Q: A tyrosine on one helix of the target, exodeoxyribonuclease 7 small subunit from Corynebacterium durum, meets both chains of this antibody Fv. What surrounds it?

Target: MNENAFPAVETLTYEAALAELIEIVKILELGQMGLDESLKYWERAEALSKRCEEHLAGARQRVETALGTDNGNDATT

Starting Fv: VH: EVQLVQSGAEVKKPGSSVKVSCKASGGTLNNYPINWVRQAPGQGLEWMGGIYPIIDIINYAQKFQGRVTITADESTSTAYMELSSLRSEDTAVYFCARVKINWYNYIDIWGQGTMVTVSS VL: QSVLTQPPSASGTPGLRVTISCSGSSSNGGYYGINWYQHLPGTAPKLLIHSNNKRPSGVPDRFSGSKSGTSASLAISGLQSEDEADYYCAAPQGSLTSQVFGGGTKLTVL

The predicted pose of the binder on its target:
């Protein structure tokens, strides 16, 4: 399998997007980069987070469809 | 000035393992990714894997997954690459390389290379 | 197969200019920098150009880099016989620990 330069966010699986996001968060927390580099990583992290949210929303929709609409207000669980 | 000094040349038999060391002289490794890159005779440069000790990240090229182990000893500023189940096509010069993180993530320092010869 | 494509060879005449291309396959929002390495046989590779077009201290100013979209170029002006070497483009590869290299270009000086 070919290894690519930082691939476009919209092509990433949930697992790939999350893994890259975790790496970027870790280097941003170190605070050792200049402002311009930090902003580039921050912008990528924001895009990766949105990509993760897209995957999670799709999964939630599939679960809600399978269970119908009654699970939204079931306080017993 | 920081230099990456690698262990000496190795001659190995097929099926054995080799462990190459890479020591930072005049600096530290823990704030930088260290990559391992090899070049077989007549071939191009091939990324094998890398370690970023300060954020505890290790990644391997899929081709070498299961045969390569990369580690770092931060107290001695030394990284290691171990390649197991050696075959004749693993004959190559093995380089360690320090990466500077700046979005472009370029190699700023290369080790001198370690020749590994795998022969029966 | 590499995702960074270089011609396998190039040639140039002493004193003139040569360019070596590097084409990336990232098609979407993946505007990543290209770095260039010179590899003389029997030595370690050496950084020539980083971050598309930045020349580190000690690299002669006859070496230059450029990038437009997914295409990058290394230019060598005033070509000299010692410039005969292999040249590799490279970029980050989906992780902070990862690199991809182009296939390399063997430059011959005639």
């Amino acid at each position: 399998m070919n290894e690519n330069a930082f691939p476009a966010v919209e092509t990433l699986t949930y697992e790939a997007a999350l893994a890259e996001l975790i790496e970027i968060v870790k280097i941003l927390e170190l605070g050792q980069m200049g402002l311009d580099e930090s902003l580039k990583y921050w912008e990528r992290a924001e895009a990766l987070s949105k990509r993760c949210e897209e995957h999670l929303a799709g999964a939630r929709q599939r679960v809600e469809t399978a269970l119908g609409t009654d699970n939204g207000n079931d306080a017993t669980t | 000035e920081v230099q990456l000094v690698q262990s000496g040349a190795e001659v190995k038999k097929p099926g054995s393992s080799v462990k190459v060391s890479c020591k930072a002289s005049g600096g530290t490794l823990n704030n930088y990714p260290i990559n391992w890159v090899r070049q077989a005779p007549g071939q191009g440069l091939e990324w094998m894997g890398g370690i970023y000790p300060i954020i505890d990240i290790i990644n391997y090229a899929q081709k070498f997954q299961g045969r390569v182990t990369i580690t770092a000893d931060e107290s001695t500023s030394t990284a290691y690459m171990e390649l197991s189940s050696l075959r004749s096509e693993d004959t190559a010069v093995y380089f360690c390389a320090r990466v500077k993180i700046n979005w472009y993530n370029y190699i700023d320092i290369w080790g001198q290379g370690t020749m590994v010869t795998v022969s029966s | 197969q590499s995702v960074l494509t270089q011609p396998p060879s190039a040639s140039g005449t002493p004193g003139l200019r040569v360019t070596i291309s590097c084409s990336g396959s990232s098609s979407n929002g993946g505007y990543y920098g290209i770095n260039w390495y010179q590899h003389l046989p029997g030595t370690a590779p050496k950084l020539l150009i980083h971050s598309n077009n930045k020349r580190p201290s000690g690299v002669p100013d006859r070496f230059s880099g450029s990038k437009s979209g997914t295409s990058a170029s290394l230019a060598i002006s005033g070509l000299q016989s010692e410039d005969e070497a292999d040249y590799y483009c490279a970029a980050p590869q989906g992780s902070l620990t990862s690199q991809v290299f182009g296939g390399g270009t063997k430059l011959t000086v005639l």

A: That is target Y41. VH I101, VH W103 and VL L96 lie against it, and VH N105 hydrogen-bonds to it. CDR-H2 covers target E23, K26, I27 and L30, while VL also reaches the target's N-terminal loop. Antibody residues are marked VH or VL, and numbering is sequential along each chain. All structures and outcomes here are a model's predictions, not measurements.

Q: What does VL G30V/Q93G/G94A do?

A: Predicted binding is improved, and this variant becomes the reference. In CDR-L1, VL G30V gives up a faint contact with target F6. In CDR-L3, VL G93 still grazes target A5 but no longer E3, and VL A94 grazes target A5, P7 and E20 but no longer F6. These small losses do not explain the gain, and no single substitution can be credited.

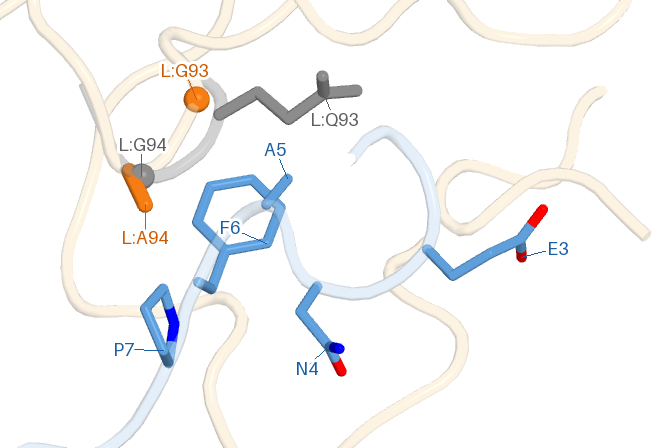
VL Q93G/G94A near target E3 to P7, with old side chains gray, new ones orange and target residues blue. Throughout, dashed lines are the polar contacts of just the one model drawn; the text goes by what most predictions agree on, which may be fewer bonds.

Q: And VL G93I on that background?

A: It brings a large predicted loss. The light touch on target A5 disappears and the pose shifts, with VH I101 now meeting target I27. A branched side chain may fit this part of CDR-L3 less easily than flexible glycine.

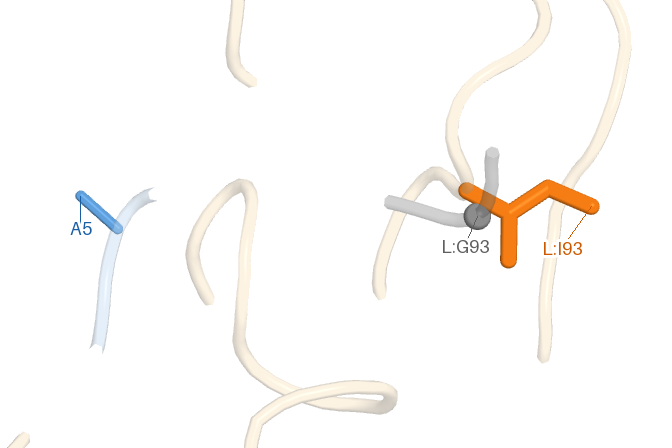
VL G93I beside target A5.

Q: How about VH I55S with VL G93L/S95V?

A: Predicted binding is much weaker. In the reference, VH I55 rests on target K26 and L30, VL G93 grazes target A5, and VL S95 hydrogen-bonds to target E23. The variant cannot be placed reliably, so its contacts are unknown. Lost hydrophobic surface, added bulk and a missing hydroxyl could each contribute.

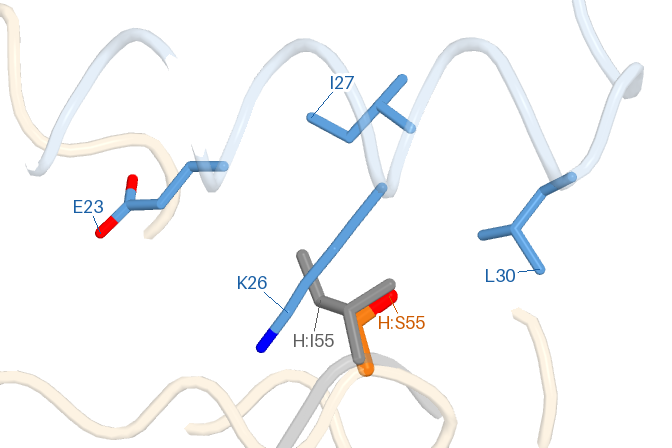
VH I55S with target E23, K26, I27 and L30.

Q: What comes of VH Y52R with VL Y32E/S95Y?

A: It is computed to be strongly unfavorable, again without a dependable pose. Charges replace two rings, VH Y52 against target I27 and VL Y32 against target F6, and a bulky tyrosine replaces the serine bonded to target E23. Their effects cannot be separated.

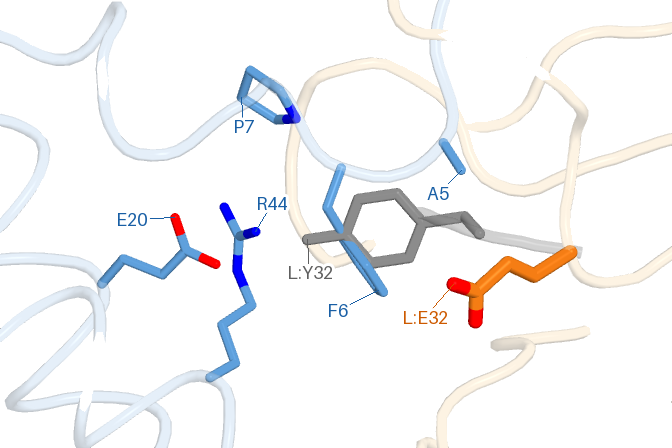
VL Y32E with target F6, P7, E20 and R44.

Q: And VL L96D alone?

A: Predicted binding is greatly reduced, and no clear binding arrangement emerges. This CDR-L3 leucine nestles against target E23, I27 and Y41, with a backbone hydrogen bond to E23. Aspartate probably suffers by putting a negative charge on a hydrophobic patch beside a glutamate.

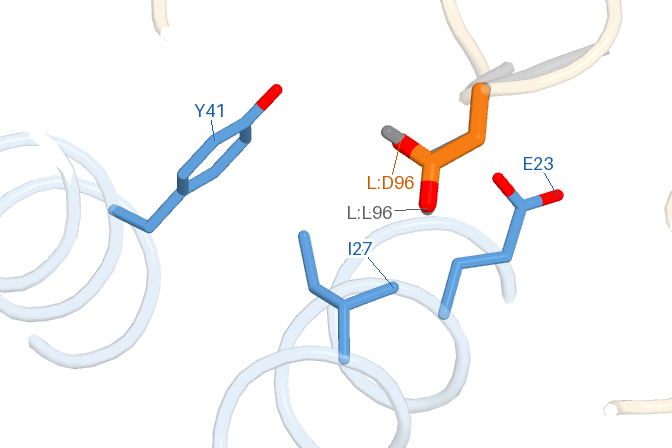
VL L96D laid onto the reference pose, with target E23, I27 and Y41.

Q: What happens with VH I55L?

A: It gives a predicted gain and is carried forward as the reference. Leucine keeps the backbone hydrogen bond to target K26 and the packing on K26 and L30, and adds I27, perhaps because it branches farther from the backbone. Elsewhere, VH N31 and N59 gain hydrogen bonds to target Q32 and E23 respectively, and VH I57 reaches target K26, although VH W103 loses its backbone bond to target Y41.

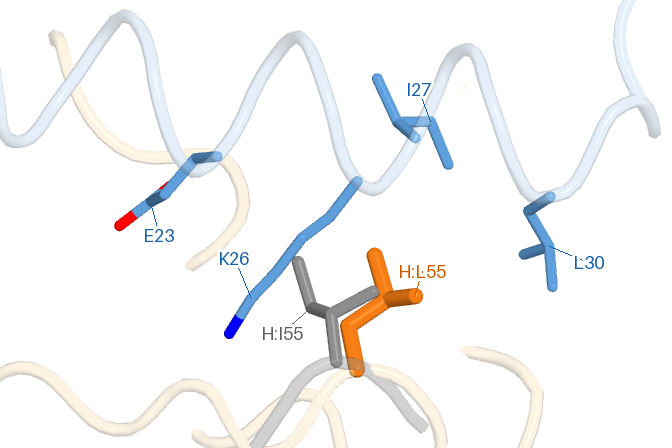
VH I55L with target E23, K26, I27 and L30.

Q: How does VH I101Y, in CDR-H3, fare?

A: It is far inferior by the score. Isoleucine touches both target I27 and Y41, whereas tyrosine keeps only I27. The pose moves, VL Y32 gains a hydrogen bond to target R44, and VH N31 loses its bond to target Q32. The ring may be too large for this space.

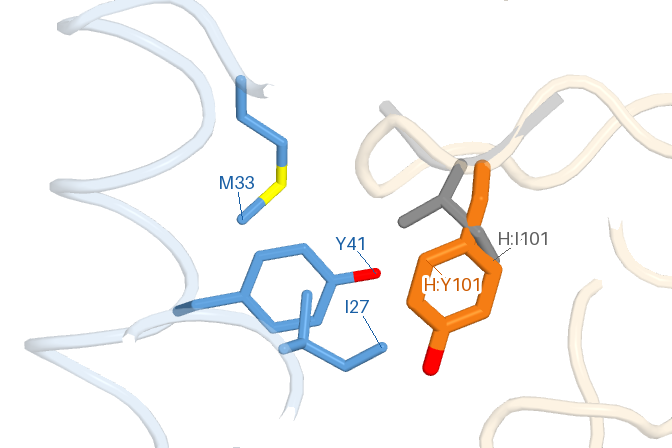
VH I101Y with target I27, M33 and Y41.

Q: And VH I57V, in CDR-H2?

A: Predicted binding is reduced. Valine stays against target E23 but no longer reaches K26, which suggests that isoleucine's extra carbon supplies useful packing there.

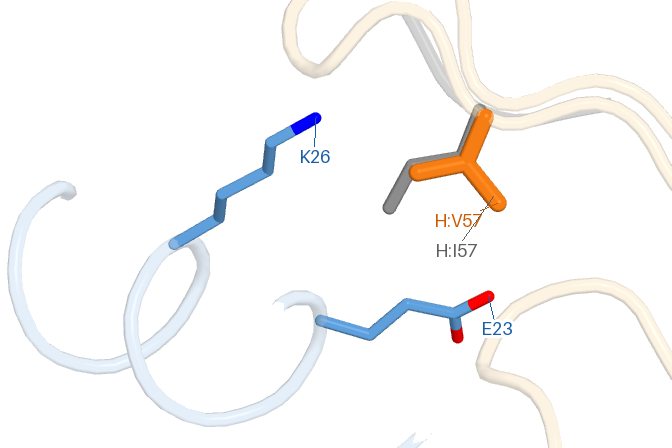
VH I57V beside target E23 and K26.

Q: What about VH N31D, in CDR-H1?

A: Predicted binding is essentially unchanged, so the reference stays. The hydrogen bond to target Q32 goes, while VL V100 picks up target N4. The bond appears dispensable, or its loss is offset.

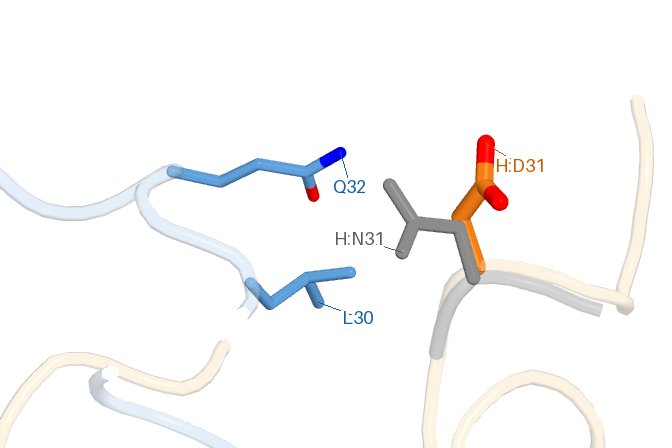
VH N31D near target L30 and Q32.

Q: What does VH L55N/N59P with VL A91F do?

A: The predicted loss is large, and the variant has no trustworthy pose. Asparagine puts a polar group where VH L55 covers target K26, I27 and L30. Proline removes the VH N59 side chain, a likely cost given that residue's bond to target E23. VL A91 has no stable target contact, but a phenylalanine there might crowd the loops. Any of these could be responsible.

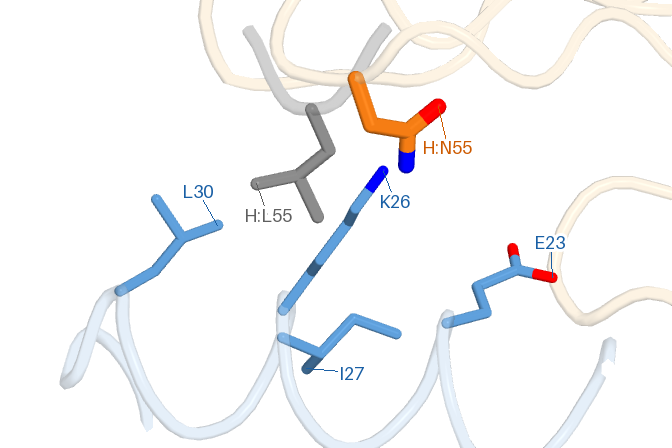
VH L55N with target E23, K26, I27 and L30.

Q: And VH I101M?

A: It is computed to be unfavorable. Firm packing on target I27 and Y41 gives way to glancing contacts with M33 and Y41. Since methionine and tyrosine both fall short, isoleucine's compact, branched shape seems to matter as well as its hydrophobicity.

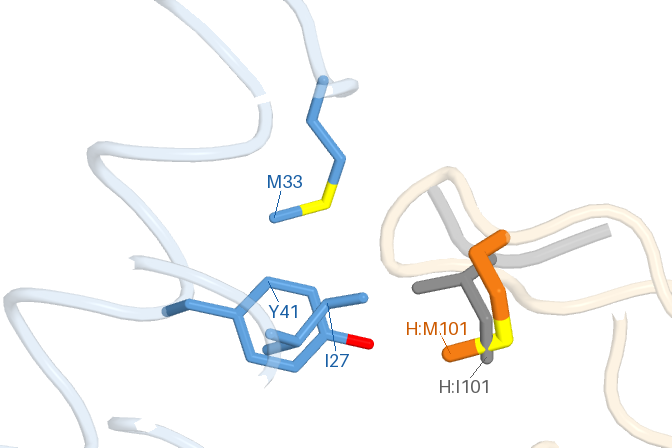
VH I101M with target I27, M33 and Y41.

Q: How about VL V100L, in CDR-L3?

A: It is about level by the score and is not kept. Valine sits against target A5, while leucine has no lasting contact in a shifted pose. That contact probably contributes little.

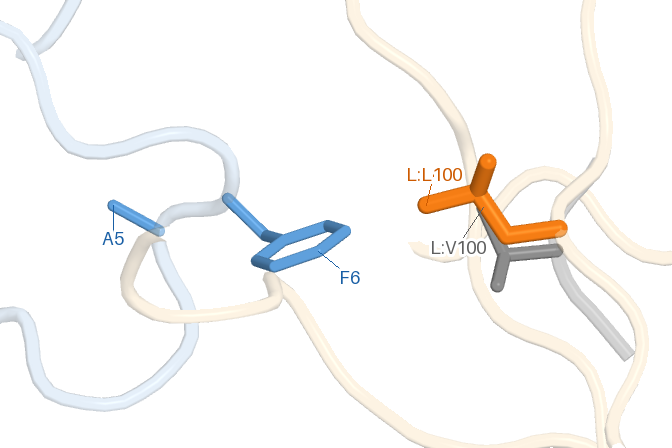
VL V100L near target A5 and F6.

Q: What follows from VH L55K/N102G/Y104G?

A: Predicted binding is far weaker. VH K55 retains only target L30. A faint VH N102 contact with target E37 and the VH Y104 hydrogen bond to target K40 are replaced by backbone bonds from both glycines to target Y41. As the pose shifts, VH Y52 moves from target I27 to L30 and Q32, and VH I54 and I57 lose their packing on target L30 and E23 respectively. The new bonds apparently cannot make up for the disrupted packing.

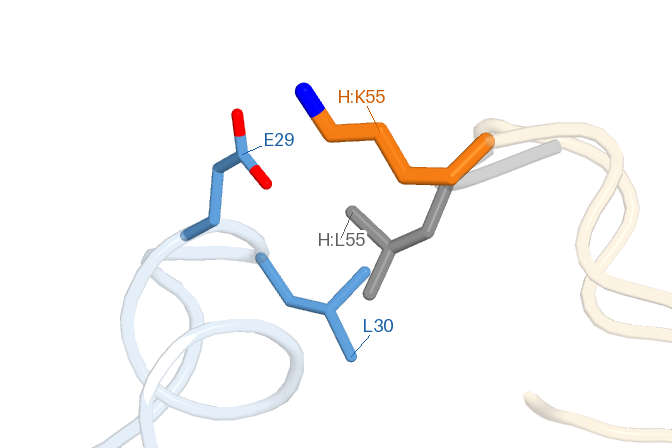
VH L55K, with the reference laid onto the new pose, near target E29 and L30.

Q: And VH Y52N with VL S26D/Y32A?

A: This is a large predicted loss. VH N52 gives up target I27. In CDR-L1, VL D26 still grazes target N4, and VL A32 touches target F6 without the tyrosine's hydrogen bond to its backbone. The pose changes, and despite a few new contacts, VH L55 loses target I27 and its bond to K26, and VH N31 its bond to target Q32. Removing the rings is a plausible cause, but neither is tested alone.

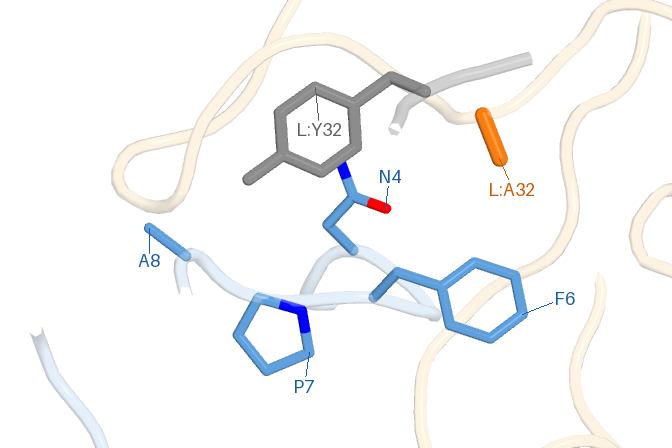
VL Y32A with target N4, F6, P7 and A8.

Q: What about VL S26A/Y32F/P92R?

A: Predicted binding is about unchanged, and the reference stands. In a shifted pose, VL A26 grazes target P7 and A8 instead of N4, and VL F32 leaves target F6 for R44. VL R92 trades proline's slight touch on target F6 for a hydrogen bond to Y41. Gains and losses may cancel.

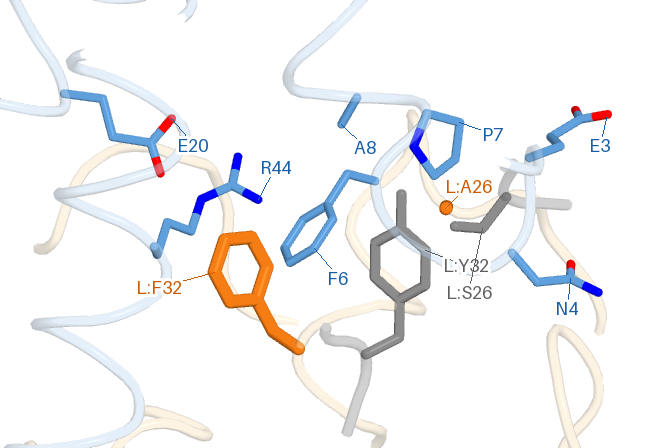
VL S26A/Y32F with target N4, F6, P7, A8 and R44.

Q: Which design is best overall?

A: The one carrying VH I55L and VL G30V/Q93G/G94A. Its predicted binding is stronger than the starting Fv's, and its interface is modelled with moderate confidence.

Final Fv: VH: EVQLVQSGAEVKKPGSSVKVSCKASGGTLNNYPINWVRQAPGQGLEWMGGIYPILDIINYAQKFQGRVTITADESTSTAYMELSSLRSEDTAVYFCARVKINWYNYIDIWGQGTMVTVSS VL: QSVLTQPPSASGTPGLRVTISCSGSSSNGVYYGINWYQHLPGTAPKLLIHSNNKRPSGVPDRFSGSKSGTSASLAISGLQSEDEADYYCAAPGASLTSQVFGGGTKLTVL

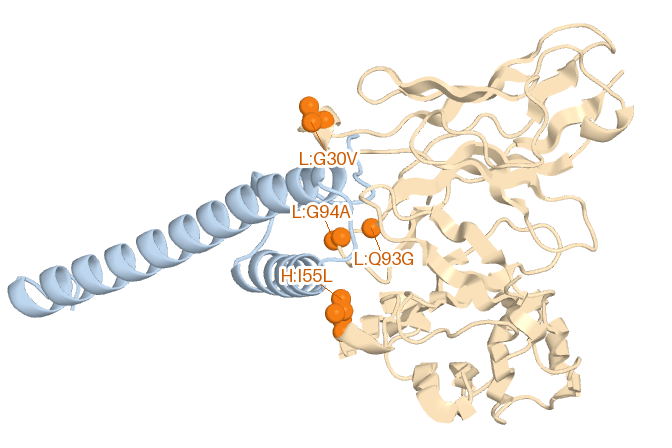
The final complex, with the target pale blue, the Fv pale orange and side chains that differ from the start as orange spheres.

Q: So what does this target want from a binder?

A: The predictions favor closely fitted hydrophobic side chains over target E23, K26, I27, L30 and Y41. Single substitutions support leucine at VH 55 and VL 96, isoleucine at VH 57 and VH 101, and glycine over isoleucine at VL 93.

The best model also sets rings at VH Y52 on target I27 and VH W103 on target K40, Y41 and R44. Polar groups complete the site, with VL S95 and VH N59 bonding to target E23, VH Y104 to target K40, and VH N105 to target Y41. None of these is tested singly. Contacts with target Q32 and the N-terminal loop look more negotiable.

The predictions argue against an acid at VL 96, a shorter side chain at VH 57, and a longer or bulkier one at VH 101. Polar or charged replacements at VH 52 and VH 55 also look unfavorable, though that evidence comes only from combined substitutions.